User: The target is a lipoyl-binding domain-containing protein from Bacteroidota.

Target sequence: MFIIDNTEYRTTLSAKYLKRKPYIIKNPKMLLAFMPGNIEEICVKKNDLVKMGEKLLVLEAMKMKNEILSPFDGKIKQVLVNKNDKVVKSQLLIELQ

Starting nanobody, numbered sequentially: QVQLVESGGGSVQPGESLRLSCQASGRNSNLGQRAWYRQAPGKQRELVARIIMGYMLQYGDSAWGRFTISRDNTRNTVYLQMTSLNVEDTAVYYCNGDNSGYLFDSDDEEYWGRGTQVTVSS

Predicted complex (target, then binder):
């Protein structure tokens, strides 16, 4: 998408939005940590079938409990973290298929 | 242009439950992030719960284990189910939303409801 002749508009807008860019998911099958924290609970394992809305894990960060739910019906391809792991922003936690 | 309208507030006794609703309306009102905040008299506004894109739920310490946030996209409505209420939960509850959480392009348009009073007293 870099082949458009109105680059000047897109560059200006892109620079502003890139400074504010959220890191929410380009690939919903790859569930990433949205902030640093500790894995408090893991509710699934490799090859589990899950439904949309099913709880996958709990990430504790900055006095908040963050429940991460499945965004669709699917299957757990892999779980890359364990209970009590410390994780960093953008670390892959669970991959779905 | 987006309007958020809270309902379901009221007076209850300790230990009881209450369900708050927040309906969004207006153009582009399908917001990616919706939240409940509360403010008790003399205190700062605090996050109670947030739901992002229907699958990431955040809870503040005061809500964890007792409150549940959920979303009904067909009614464009977000709920806060509150259980085991105590007097410290007395506050005005505000609905909040914005377009953060949509892909990597988020807008700064943030919306607030006018609030609904929750009073817990014996």
């Amino acid at each position: 998408m870099f082949i458009i002749d109105n680059t000047e508009y897109r560059t200006t807008l892109s620079a502003k939005y890139l400074k504010r860019k959220p890191y929410i998911i380009k690939n919903p099958k790859m569930l990433l940590a949205f902030m640093p924290g500790n894995i408090e609970e893991i509710c699934v394992k490799k090859n589990d079938l899950v439904k949309m809305g099913e709880k996958l894990l709990v990430l504790e960060a900055m006095k908040m409990k963050n429940e991460i739910l499945s965004p669709f019906d699917g299957k757990i391809k892999q779980v890359l973290v364990n209970k009590n792991d410390k994780v960093v922003k953008s670390q892959l936690l669970i991959e779905l298929q | 242009q987006v309007q958020l309208v809270e309902s379901g507030g009221g007076s209850v006794q300790p230990g009881e439950s209450l369900r708050l609703s927040c309906q969004a309306s207006g153009r582009n009102s399908n917001l990616g992030q919706r939240a409940w905040y509360r403010q008790a008299p003399g205190k700062q506004r605090e996050l109670v719960a947030r739901i992002i894109m229907g699958y990431m739920l955040q809870y503040g310490d005061s809500a964890w284990g007792r409150f549940t946030i959920s979303r009904d996209n067909t009614r464009n409505t977000v709920y806060l189910q509150m259980t085991s209420l105590n007097v410290e939960d007395t506050a005005v509850y505000y609905c909040n939303g914005d377009n953060s959480g949509y892909l990597f392009d988020s807008d700064d348009e943030e919306y607030w409801g006018r609030g609904t009073q929750v009073t817990v007293s014996s």

Model: All structures and binding outcomes here are computed predictions, not measurements.

User: What happens with glutamine 58 to histidine in the nanobody's CDR2 and glycine 101 to alanine in CDR3?

Model: Gln58 hydrogen-bonds to target Asn66; Gly101 has no steady contact. The candidate is predicted to bind worse and cannot be placed reliably. Histidine may not reproduce glutamine's hydrogen bond.

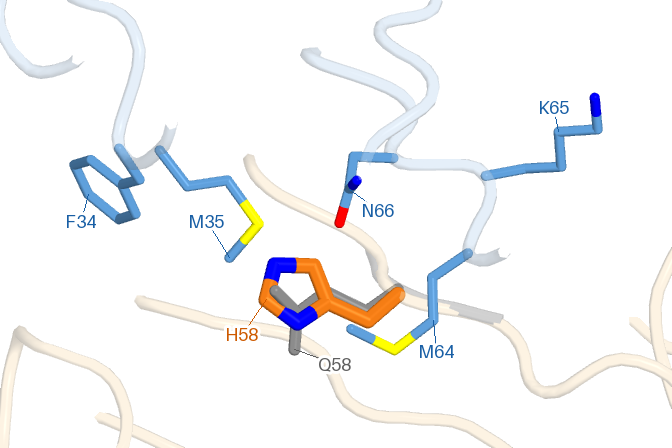
Glutamine 58 (gray) to histidine (orange), with target Met64 and Asn66 (blue). Each close-up shows one of several predicted models, with close polar atoms joined by dashes; the text counts only contacts that most of the models share.

User: And isoleucine 52 to valine, glutamine 58 to arginine and aspartate 105 to histidine?

Model: Only Gln58 has a steady partner, target Asn66. A weaker binder is expected, its position uncertain. Arginine may be too long for that site.

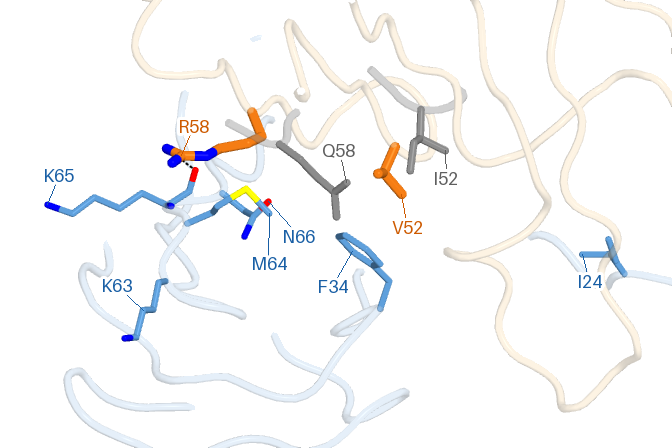
Glutamine 58 to arginine and isoleucine 52 to valine, with target Phe34 and Asn66.

User: What about isoleucine 52 to arginine in CDR2 and serine 106 to alanine in CDR3?

Model: Ile52 lacks steady contacts, and Ser106 grazes target Arg20. Predicted binding is about the same, so the parent sequence stays. The nanobody shifts, bringing Arg52 against target Phe34 and framework Leu47 against target Met64, without evident benefit.

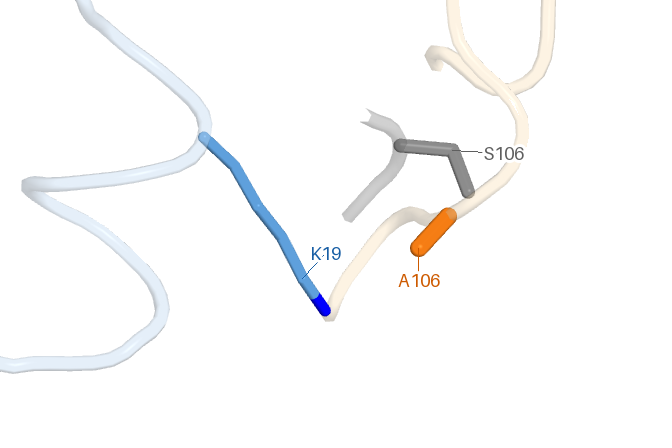
Serine 106 to alanine, overlaid in the new pose, with target Lys19.

User: Tyrosine 55 to phenylalanine, methionine 56 to valine and leucine 103 to isoleucine?

Model: In CDR2, Tyr55 lies against target Leu69 and Pro71, sharing a backbone hydrogen bond with the former, while Met56 contacts target Phe34 and Ile68. Leu103 brushes target Pro22 and Ile24. This candidate is predicted to bind worse. No dependable arrangement emerges; valine may be too short for methionine's hydrophobic patch.

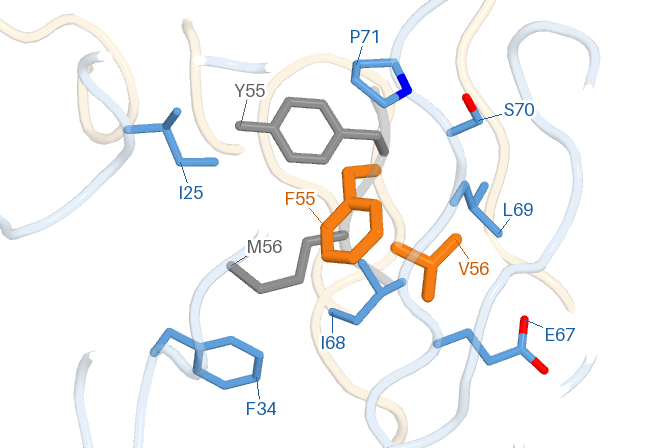
Tyrosine 55 to phenylalanine and methionine 56 to valine, overlaid in the earlier pose, with target Phe34 and Leu69.

User: Tyrosine 55 to arginine with aspartate 105 to glutamate?

Model: Tyr55 touches target Leu69 and Pro71; Asp105 has no steady partner. Binding is expected to be weaker, with no reliable placement. A charge may suit that nonpolar surface poorly.

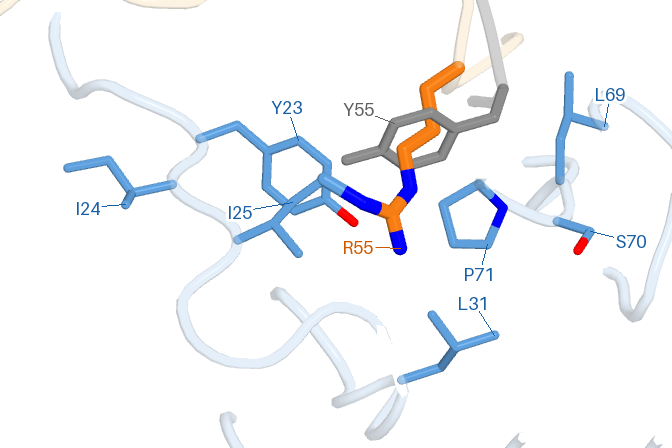
Tyrosine 55 to arginine, with target Leu69 and Pro71.

User: How about methionine 56 to histidine and tyrosine 59 to lysine, both in CDR2?

Model: Met56 rests on target Phe34 and Ile68, and Tyr59 pairs backbones with target Lys65. The candidate is predicted to bind worse. Its contacts are uncertain, but histidine may fit the hydrophobic patch poorly, and lysine may repel target Lys65.

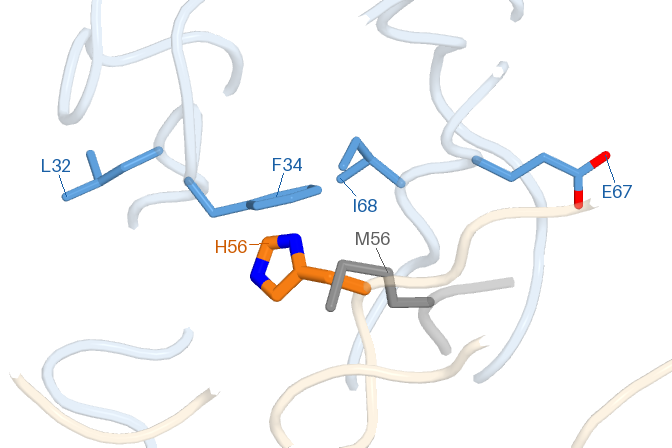
Methionine 56 to histidine, with target Phe34 and Ile68.

User: Glycine 54 to asparagine, aspartate 105 to glutamate and glutamate 109 to leucine?

Model: Gly54 in CDR2 grazes target Leu69; neither CDR3 residue makes steady contact. This is expected to be a far stronger binder and becomes the parent sequence. The nanobody shifts, and Asn54 lightly touches target Met52, Leu69, Ser70 and Pro71, while Glu105 and Leu109 stay unengaged. These contacts do not explain so large a gain.

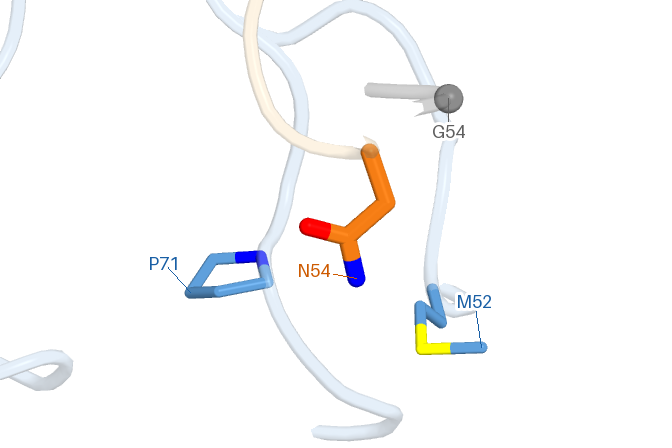
Glycine 54 to asparagine, overlaid in the new pose, with target Met52 and Pro71.

User: Tyrosine 55 to isoleucine with tyrosine 102 to arginine?

Model: Tyr55 now lies against target Tyr23 and Ile25 and bonds to the target's Leu69 backbone; Tyr102 lacks steady contacts. The candidate is predicted to bind better, and both substitutions carry forward. Ile55 keeps the backbone bond, and Arg102 finds no partner. A shift settles Asn54 onto target Met52 and Leu57 onto target Glu67, possibly improving CDR2's fit.

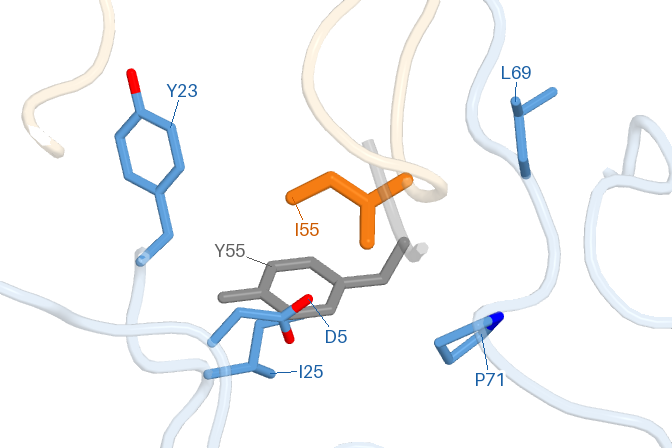
Tyrosine 55 to isoleucine, with target Tyr23, Ile25 and Leu69.

User: Isoleucine 52 to leucine and isoleucine 55 to leucine?

Model: Ile52 has no steady contact, and Ile55 pairs backbones with target Leu69. The prediction is worse binding. Leu55 keeps that bond and reaches target Pro71, but Asn54 loses its packing against target Met52, as do Leu57 and framework Trp64 against target Glu67. Trp64 instead hydrogen-bonds to that glutamate and meets target Glu40, perhaps insufficient compensation.

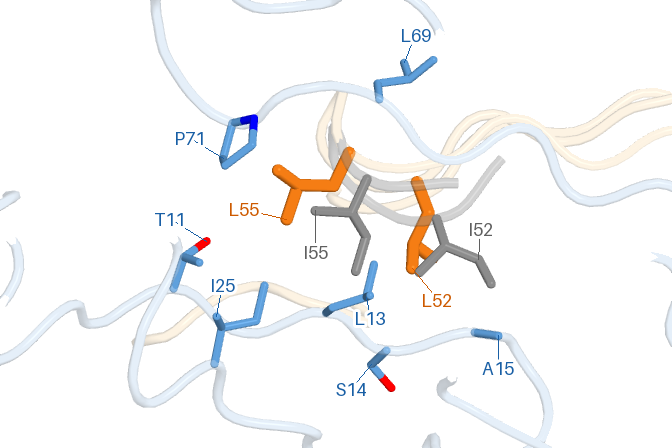
Isoleucines 52 and 55 to leucine, with target Leu69 and Pro71.

User: What of leucine 57 to isoleucine and glycine 101 to proline?

Model: Leu57 contacts target Glu67 and Leu69, pairing backbones with the former; Gly101 skims target Phe2. A stronger binder is expected, and it becomes the parent sequence. In the shifted complex, Ile57 retains the backbone bond and the contact with target Leu69, while Pro101 meets target Tyr17. Proline may stiffen CDR3 against that ring, though neither substitution is tested alone.

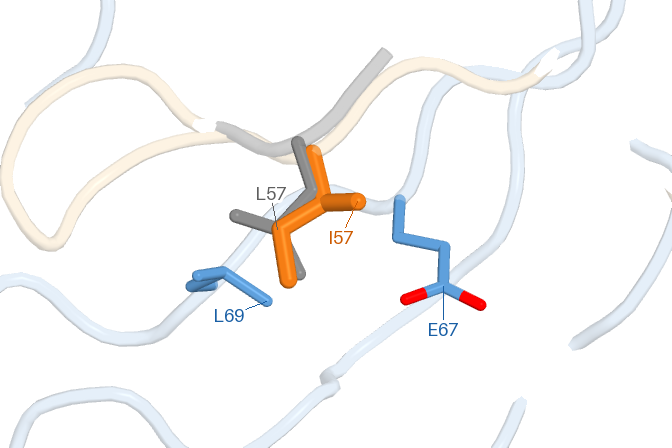
Leucine 57 to isoleucine, with target Glu67 and Leu69.

User: Phenylalanine 104 to isoleucine and aspartate 107 to leucine, in CDR3?

Model: Phe104 has no steady partner here, and Asp107 brushes target Tyr17. The pair is predicted to bind worse. Neither new residue engages, and Ile55 trades target Phe2 for Pro71, suggesting an indirect effect through repositioning.

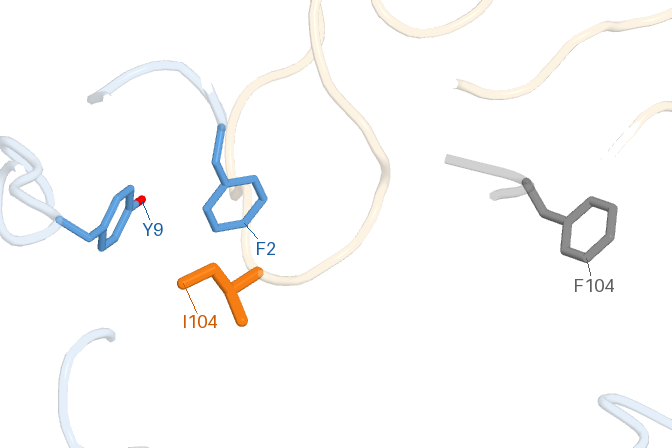
Phenylalanine 104 to isoleucine, overlaid in the new pose, with target Phe2 and Tyr9.

User: Glutamine 58 to aspartate with asparagine 99 to tryptophan?

Model: Gln58 rests on target Met64 and hydrogen-bonds to target Asn66; Asn99 grazes target Tyr17. A far weaker binder is expected, with no trustworthy placement. Aspartate may fall short of glutamine's partners, or tryptophan may crowd CDR3.

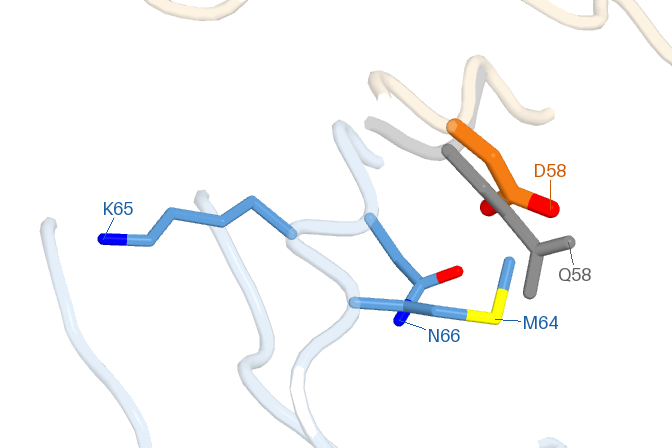
Glutamine 58 to aspartate, with target Met64 and Asn66.

User: Glycine 32 to serine in CDR1, asparagine 54 to serine and arginine 102 to isoleucine?

Model: Gly32 lacks steady contacts. Asn54 touches target Met52 and hydrogen-bonds to the target's Pro71 backbone, and Arg102 now meets target Pro22. Predicted binding is worse. Ser32 stays unengaged, Ile102 contacts target Tyr23, and Ile55 leaves target Phe2. Ser54 keeps the packing but loses the hydrogen bond, perhaps because it is shorter.

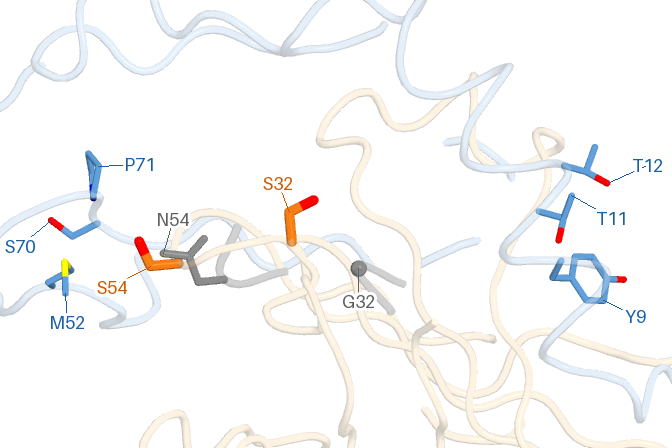
Asparagine 54 to serine and glycine 32 to serine, with target Met52 and Pro71.

User: Asparagine 30 to glutamine, tyrosine 59 to glutamate and asparagine 99 to histidine?

Model: Asn30 has no steady partner, and Asn99 skims target Tyr17. Tyr59 pairs backbones with target Lys65 and lies against target Glu67. This candidate is predicted to bind far worse. Its arrangement is unresolved, but replacing a ring with an acid beside target Glu67 could remove packing and add repulsion.

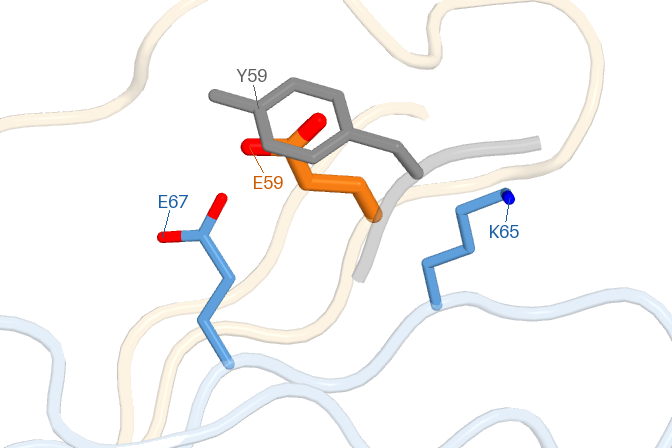
Tyrosine 59 to glutamate, with target Lys65 and Glu67.

User: Isoleucine 55 to leucine with aspartate 107 to serine?

Model: Ile55 touches target Phe2 and bonds to the target's Leu69 backbone; Asp107 grazes target Tyr17. Expected binding is essentially unchanged, so the parent sequence stays. Ser107 has no steady contact, while Leu55 keeps the bond and meets target Tyr9 and Pro71, apparently an even hydrophobic exchange.

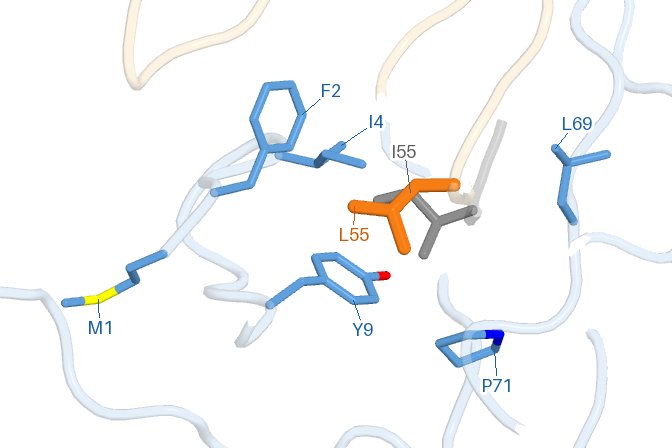
Isoleucine 55 to leucine, with target Phe2, Tyr9 and Pro71.

User: Glutamine 58 to tyrosine and tyrosine 59 to aspartate?

Model: Gln58 engages target Met64 and Asn66, and Tyr59 engages target Lys65 and Glu67. The candidate is expected to be a much weaker binder and has no reliable position. Both substitutions may disturb pairing along this target strand.

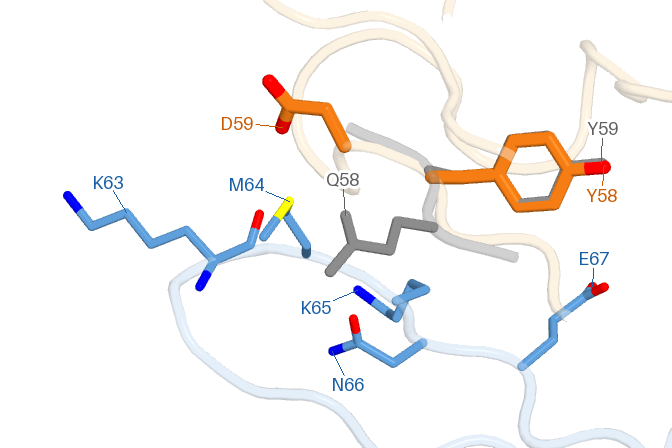
Glutamine 58 to tyrosine and tyrosine 59 to aspartate, overlaid in the earlier pose, with target Met64 through Glu67.

User: Isoleucine 57 to arginine with proline 101 to tryptophan?

Model: Ile57 pairs backbones with target Glu67 and touches target Leu69; Pro101 rests on target Tyr17. Predicted binding is similar, and neither substitution is kept. Arg57 preserves those contacts, adding packing and a salt bridge with target Glu67, while Trp101 moves to target Pro22 and Tyr23. Gains and losses may cancel.

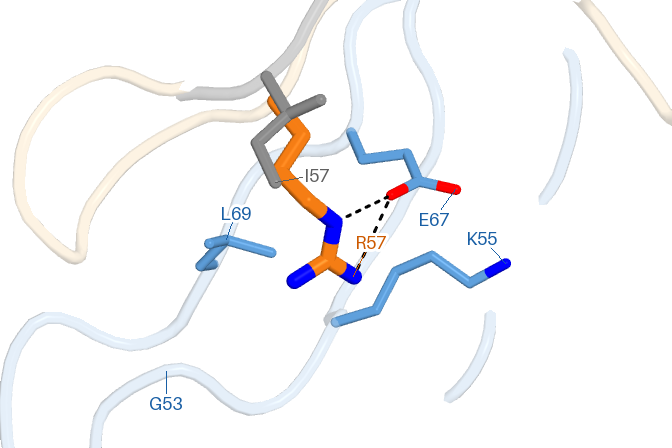
Isoleucine 57 to arginine, with target Glu67 and Leu69.

User: Isoleucine 55 to phenylalanine and leucine 109 to isoleucine?

Model: Ile55 contacts target Phe2 and Leu69, and Leu109 now lies against target Tyr17. The candidate is predicted to bind worse. Phe55 keeps the backbone bond and meets target Tyr23 and Ile25, but Ile109 disengages and Asn54 loses its bond to target Pro71. Either loss could be responsible.

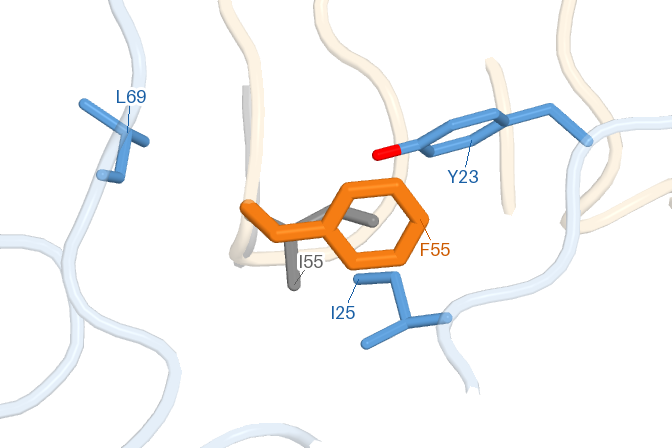
Isoleucine 55 to phenylalanine, overlaid in the new pose, with target Tyr23 and Ile25.

User: Which design is best overall, and what does this target want?

Model: The best design is: QVQLVESGGGSVQPGESLRLSCQASGRNSNLGQRAWYRQAPGKQRELVARIIMNIMIQYGDSAWGRFTISRDNTRNTVYLQMTSLNVEDTAVYYCNGDNSPRLFESDDLEYWGRGTQVTVSS

It is predicted to bind far better than the start. It carries glycine 54 to asparagine, tyrosine 55 to isoleucine, leucine 57 to isoleucine, glycine 101 to proline, tyrosine 102 to arginine, aspartate 105 to glutamate and glutamate 109 to leucine.

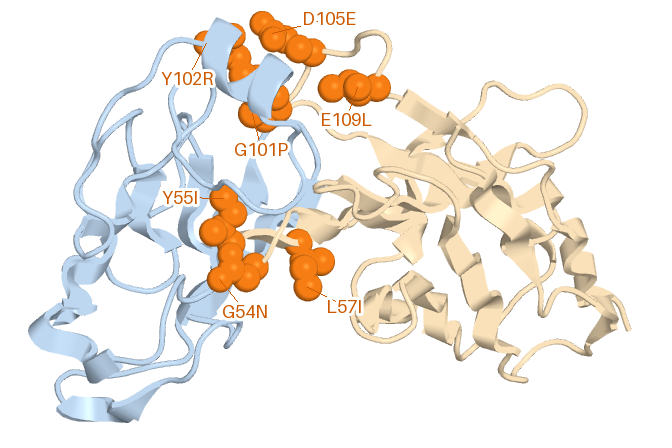
The final complex, with the target pale blue, the nanobody pale orange and substituted side chains as orange spheres.

The predictions favor a CDR2 whose positions 55, 57 and 59 pair backbones with target Leu69, Glu67 and Lys65. Because substitutions come in groups, side-chain preferences are inferences: hydrogen-bonding amides at 54 and 58, an aliphatic residue at 55, methionine at 56 for target Phe34 and Ile68, a side chain at 57 that covers target Leu69, and tyrosine at 59.

Around that core, framework Trp64 covers target Val58, Lys65 and Glu67. In CDR3, nonpolar Pro101 and Leu109 meet target Tyr17, Leu103 meets target Phe2 and Ile4, and Arg102 meets target Pro22.

The predictions disfavor replacing the nanobody's Met56, Gln58 or Tyr59, and the largest losses accompany acidic residues at 58 or 59.